# Designing a minibinder for the SwnK carrier domain

The surface this binder covered was a patch of helices and loops, with a pair of prolines and several oily side chains alongside a serine, an asparagine and a few charged groups. It belongs to the carrier domain of the PKS-NRPS hybrid synthetase SwnK from Metarhizium robertsii.

Target sequence: SIVLHMVQATIAKALGYTRAEDVDASRPMQELGIDSLTAILTRNHLATLTGMALPPNIALLYPNLKSLSEFLLCRL

Starting minibinder, 93 residues: NEEEDDGVTPEEREKVIADLLKEVKKLGEKSFEVYEKPGPKKLVDAYDKEVTNFLLAIAILERNPKASLKKIKKEAEEALEKAIELYEEIIAQ

At the outset, the binder's first helix lay along the target's A53 to N57 loop and reached L60, L61, F71 and R75. Its second helix covered target D35, S36, L37, I40 and R43 and also met that loop. Every structure and binding effect here was computed, not measured. Each variant was compared with the best design so far, called the reference, and every replacement was made in the binder.

1. The K25L and Y35F form of the binder was predicted to grip the target more tightly. On helix 1, lysine 25 had only grazed target L60 and L61, whereas leucine settled against L61. Phenylalanine 35, lacking tyrosine's hydroxyl, kept the contacts with target A53, L54 and P55 and added P56. Binder T52 also met target I40. Both replacements plausibly suited their nonpolar neighbours, though neither could take sole credit. This variant became the reference.

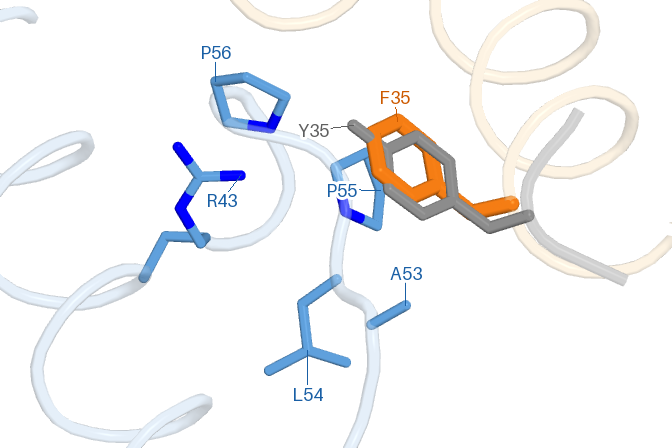
Y35F beside target R43 and A53 to P56, with the old side chain in gray, the new one in orange and target residues in blue. In every panel, a dashed line is a polar contact in that particular model; the text counts only contacts that most of the models share.

2. I'd call L25N with E62H a heavy loser for predicted binding. On helix 2, E62 had hydrogen-bonded to both the side chain and backbone of target S36, despite the like charge of target D35 nearby. Histidine lost those bonds and merely brushed D35, while asparagine 25 gave up the close fit with target L61. The missing hydrogen bonds were a likely cost, and the pair was dropped.

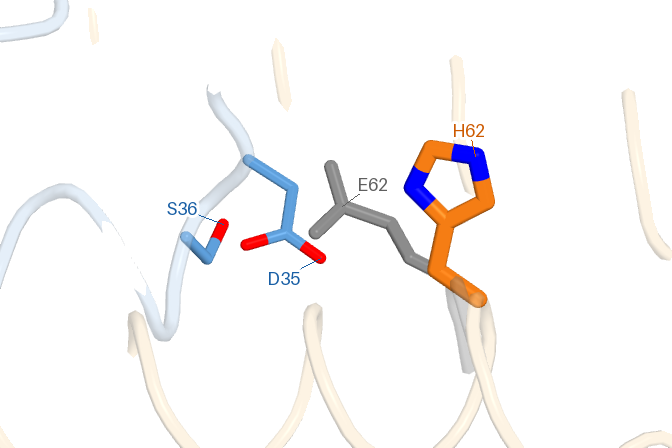
E62H with target D35 and S36.

3. The variant carrying F32Y and D48T was modelled as likely looser than the reference. Tyrosine 32, on helix 1, gained a hydrogen bond to target Y62 but lost touch with P55. Threonine 48, on helix 2, stayed against target P56 but could not replace the aspartate's salt bridge to R43. The new bond apparently did not repay those losses, so the reference stood.

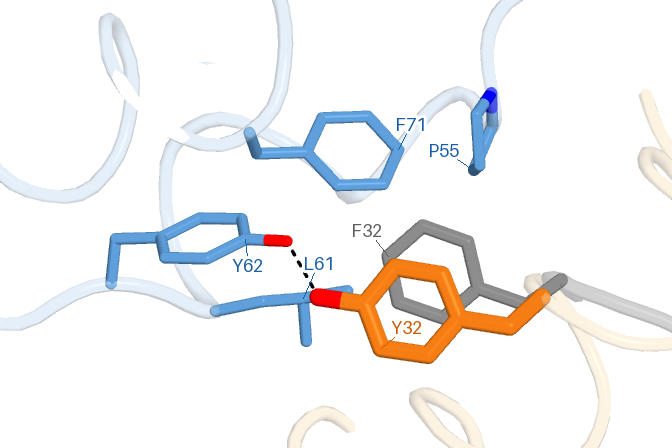
F32Y among target P55, L61, Y62 and F71.

4. Computed against the reference, F32T with I72T came out positive for binding. The ring of F32 had rested on target P55, L61, Y62 and F71, while the smaller threonine scarcely reached L61. Binder position 72, on helix 3, had no lasting target contact before or after. The contacts did not explain this gain. Both replacements were carried forward in the new reference.

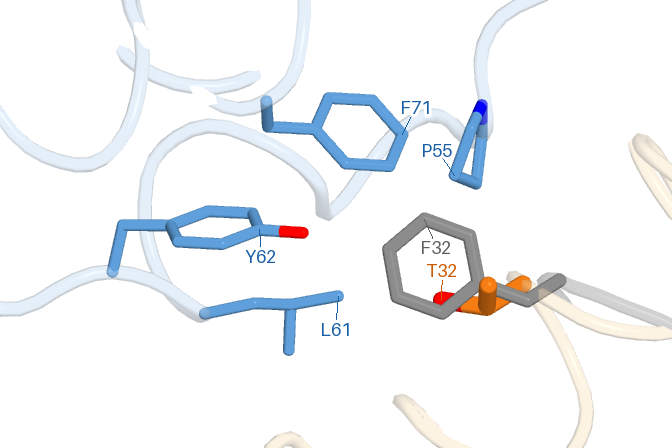
F32T among target P55, L61, Y62 and F71.

5. With F35A and D48N, the binder's predicted hold loosened greatly. F35 had spanned target A53 through P56, but alanine's methyl group reached only P55. The neutral asparagine 48 kept its contact with target P56 and lost the salt bridge to R43. Reduced loop coverage and a missing charge pair could both have contributed, and neither replacement was kept.

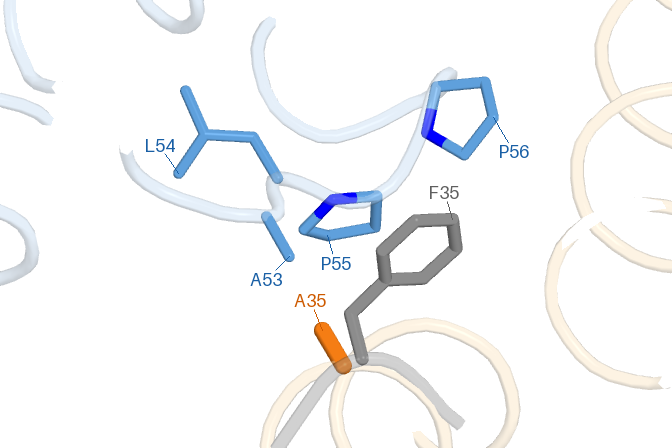
F35A against target A53, L54, P55 and P56.

6. The L21K and G28A form was expected to grip far less tightly. On helix 1, L21 had faintly touched target S36, and lysine found no steady partner. Alanine 28 pressed against target L61, which glycine had hardly reached, but binder V24 and L25 lost their packing against target N57 and L61, respectively. The extra methyl may have crowded the helix, although the new charge could also have hurt. The reference stayed.

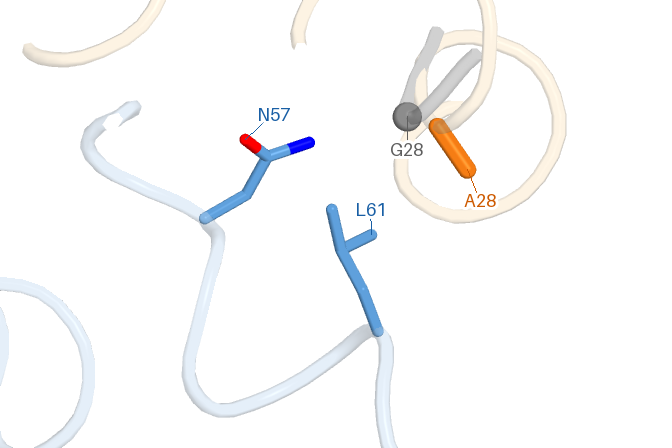
G28A near target N57 and L61.

7. I'd call F35Y with E36D neutral for predicted binding. The restored tyrosine covered target A53, L54 and P55 but not P56. Next to it on helix 1, the shorter aspartate preserved the glutamate's salt bridge to target R75. This suggested that either ring and either acid could serve, unless opposing effects had cancelled. The pair was not adopted.

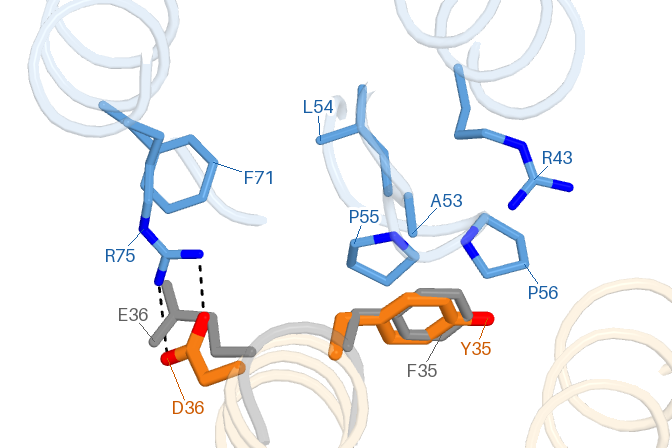
F35Y and E36D with target R43, A53 to P56, F71 and R75.

8. For E36Q with D48N, the prediction was a binder likely looser than the reference. Turning both acids into amides removed the salt bridges to target R75 and R43. Binder F35 traded target P56 for M52, F71 and R75, while binder L25 and S31 lost their snug contacts with target L61 and P55. Since side-chain size hardly changed, charge seemed to matter at one or both sites. The acids were retained.

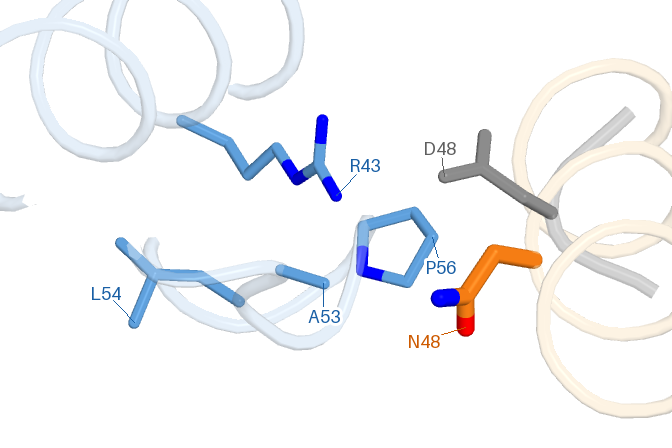
D48N beside target R43, A53, L54 and P56.

9. Set against the reference, E36W with E62K computed as strongly negative for binding. The variant could not be placed reliably on the target, so its contacts were unknown. Tryptophan could not have reproduced the salt bridge to target R75, and lysine could not have accepted hydrogen bonds from target S36 as glutamate can. Any attraction between lysine and target D35 apparently fell short, and the variant was discarded.

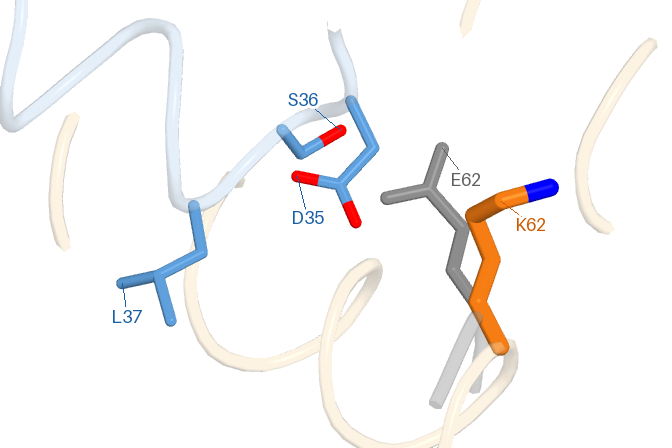
E62K laid onto the earlier design's pose, near target D35, S36 and L37.

10. With L25Q and E81K, the modelled hold was essentially unchanged. Glutamine 25 exchanged leucine's nonpolar contact with target L61 for a hydrogen bond to the backbone of target L60, perhaps an even trade. Binder position 81, on helix 3, made no steady contact with either charge. The reference was left as it was.

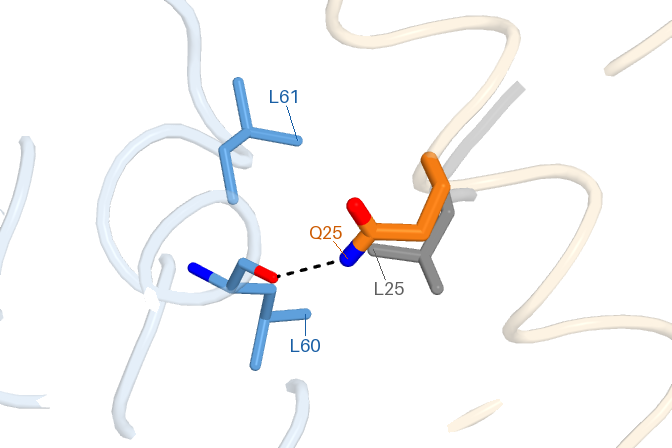
L25Q next to target L60 and L61.

11. The L27Y and R63F form gripped far less tightly in the prediction. R63, on helix 2, had formed a salt bridge with target D35 and leaned on L37. Phenylalanine instead set an uncharged ring against that aspartate, probably a poor match. Tyrosine 27, on helix 1, lost leucine's glancing contact with target N57. Binder T32 gained target F71, but binder L25, S31 and A59 lost interactions with target L61, N57 and S36. Neither replacement went forward.

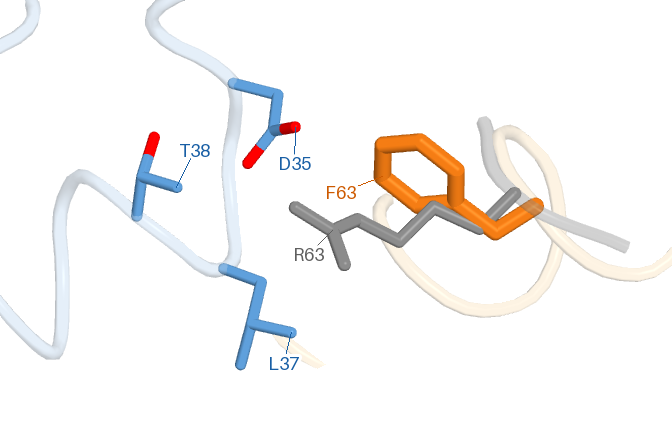
R63F with target D35, L37 and T38.

12. I'd call E36P with L56I a loser for computed binding, by a wide margin. Proline gave up the salt bridge to target R75 and, having no backbone NH, may have distorted helix 1. On helix 2, isoleucine only skimmed target I40, where leucine had fitted closely. Binder L25 and T32 gained contacts with target L60 and R75, but binder V24 lost its packing against target N57 and L60, and binder S31 its hydrogen bond to N57. The reference held.

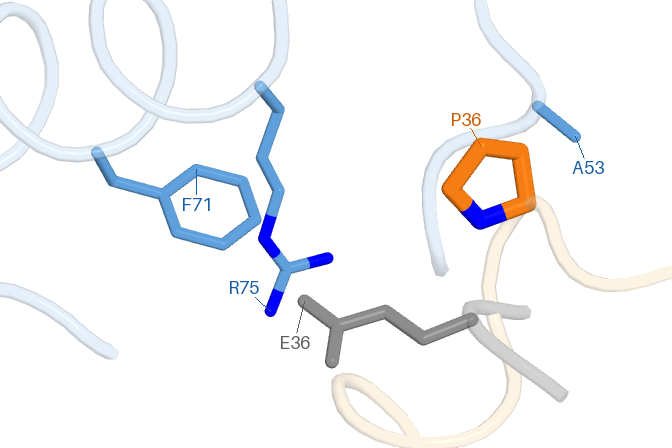
E36P near target A53, F71 and R75.

13. The variant with L55K and I58V was predicted to be much looser than the reference. Binder L55 had sat among target S36, I40, P56 and N57, with its helix 2 neighbour I58 against S36. No trustworthy arrangement emerged for the variant. Burying a lysine's charge at so central a site was a plausible penalty, though the shorter valine's share was unknown. Both were rejected.

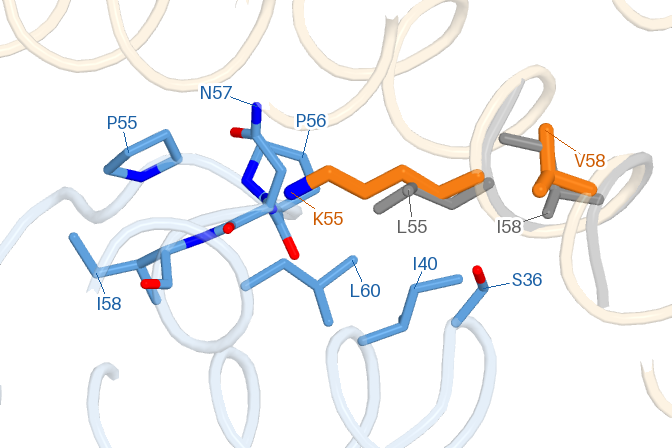
L55K and I58V laid onto the earlier design's pose, with target S36, I40, P56 and N57.

14. The computed outcome for F35R with E36D was sharply negative relative to the reference. Arginine still touched target P55 and hydrogen-bonded to the backbone of A53 and L54, but it brought a positive charge close to target R43. Binder D48 lost its bridge to R43, and binder L55 slipped off target P56. Because D36 kept the bridge to target R75 and had been tolerated in variant 7, arginine was the likelier cause. The pair was set aside.

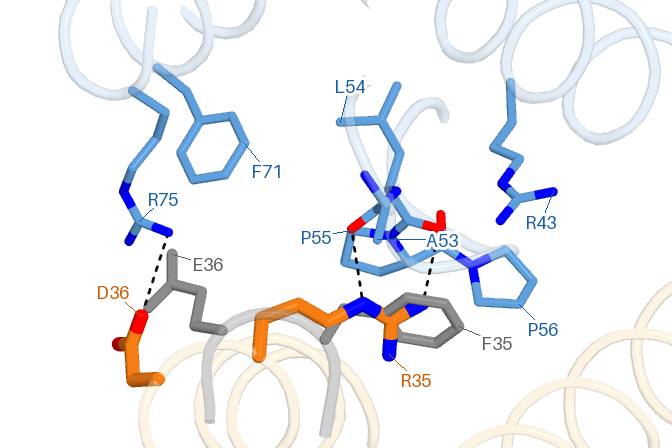
F35R and E36D with target R43, A53 to P56, F71 and R75.

15. With L21E and F35Q, the expected hold slackened severely. The modelled complex was too uncertain to read contacts from. The replacements removed the ring that had covered target A53 to P56 and put a charge where leucine had lightly met target S36. Either could have mattered, and the reference kept both original residues.

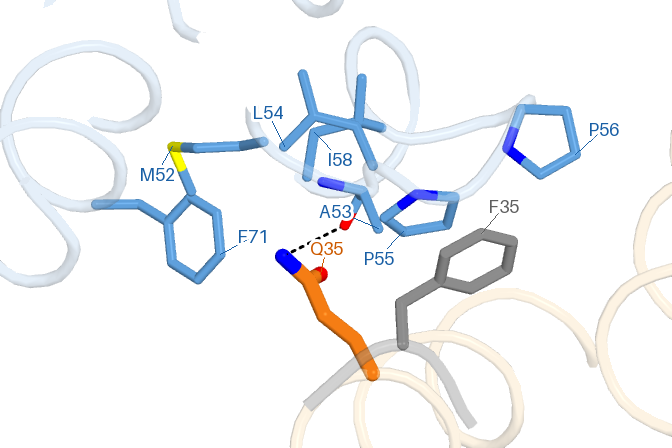
F35Q beside target M52 to P56 and F71.

16. The F35Q and I58M form was computed to grip much less tightly. Glutamine made only marginal contact with target A53 and P55, and methionine loosened the isoleucine's contact with target S36. Target N57 also lost its packing with binder V24 and its hydrogen bond with binder S31. The result again fitted a preference for a ring at binder position 35, though no variant tested that alone. Nothing was carried forward.

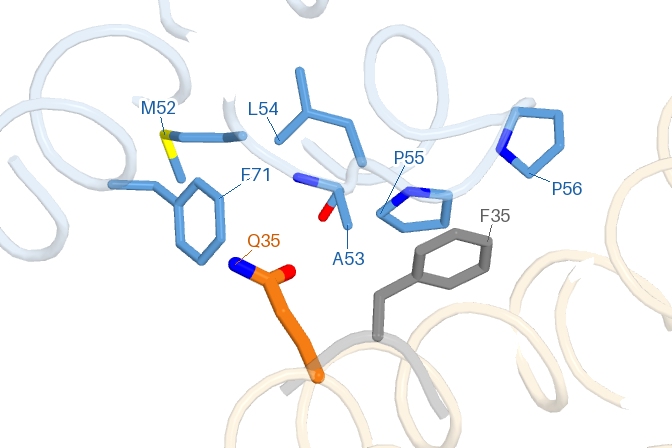
F35Q facing target M52, A53, L54, P55, P56 and F71.

17. I'd call L25V with S31D a winner for predicted binding. Valine only brushed target L60 and L61, where leucine had rested against L61. Aspartate 31, on helix 1, kept serine's contact with target P55 and its hydrogen bond to N57. A charged acceptor may have strengthened that bond, but the contacts did not settle why the pair helped. This variant became the reference.

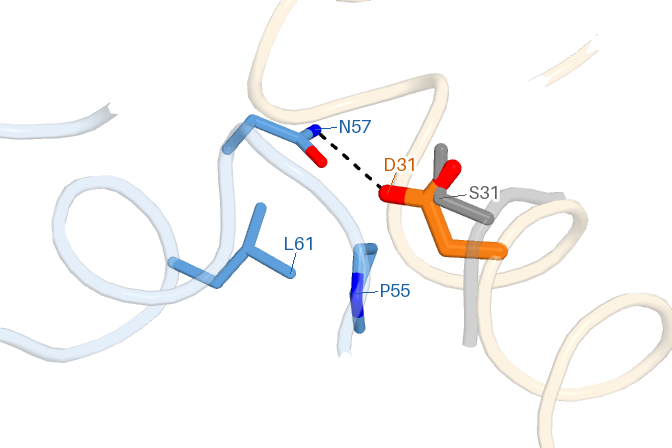
S31D with target P55, N57 and L61.

The best design overall was variant 17, which differed from the start by K25V, S31D, F32T, Y35F and I72T. It was predicted to bind far better than the starting design, and its interface was modelled with confidence.

Final sequence: NEEEDDGVTPEEREKVIADLLKEVVKLGEKDTEVFEKPGPKKLVDAYDKEVTNFLLAIAILERNPKASLKKTKKEAEEALEKAIELYEEIIAQ

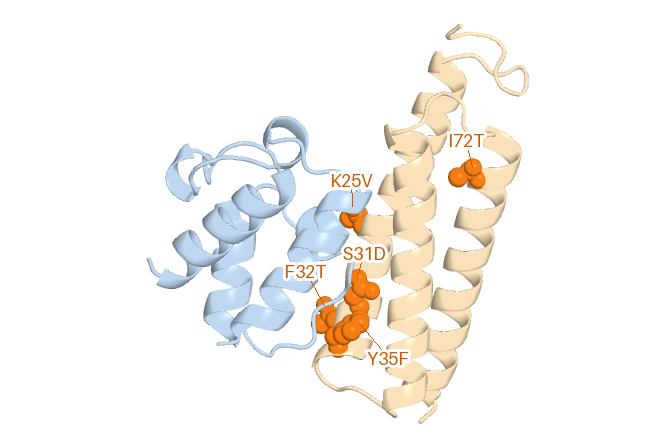
The whole final complex, with the target in pale blue, the binder in pale orange and side chains that differ from the start as orange spheres.

So what did this target want from a binder? Replacements always came in pairs, so preferences at single positions remain inferences. On helix 1, the predictions favored phenylalanine or tyrosine at 35 over the target's proline-containing loop, and an acid at 36 opposite target R75. Binder V24 and D31 engaged target N57 in the best design. Position 25 accepted leucine, glutamine or valine, and position 32 did not need a ring.

On helix 2, the predictions favored nonpolar L55, L56 and I58 against the surface around target S36 and I40. Charged residues flanked them: D48 paired with target R43, E62 hydrogen-bonded to target S36, and R63 paired with target D35. They disfavored variants that removed those polar interactions, put alanine, glutamine or arginine at binder position 35, introduced a charge at 21 or 55, enlarged G28, or placed proline at 36.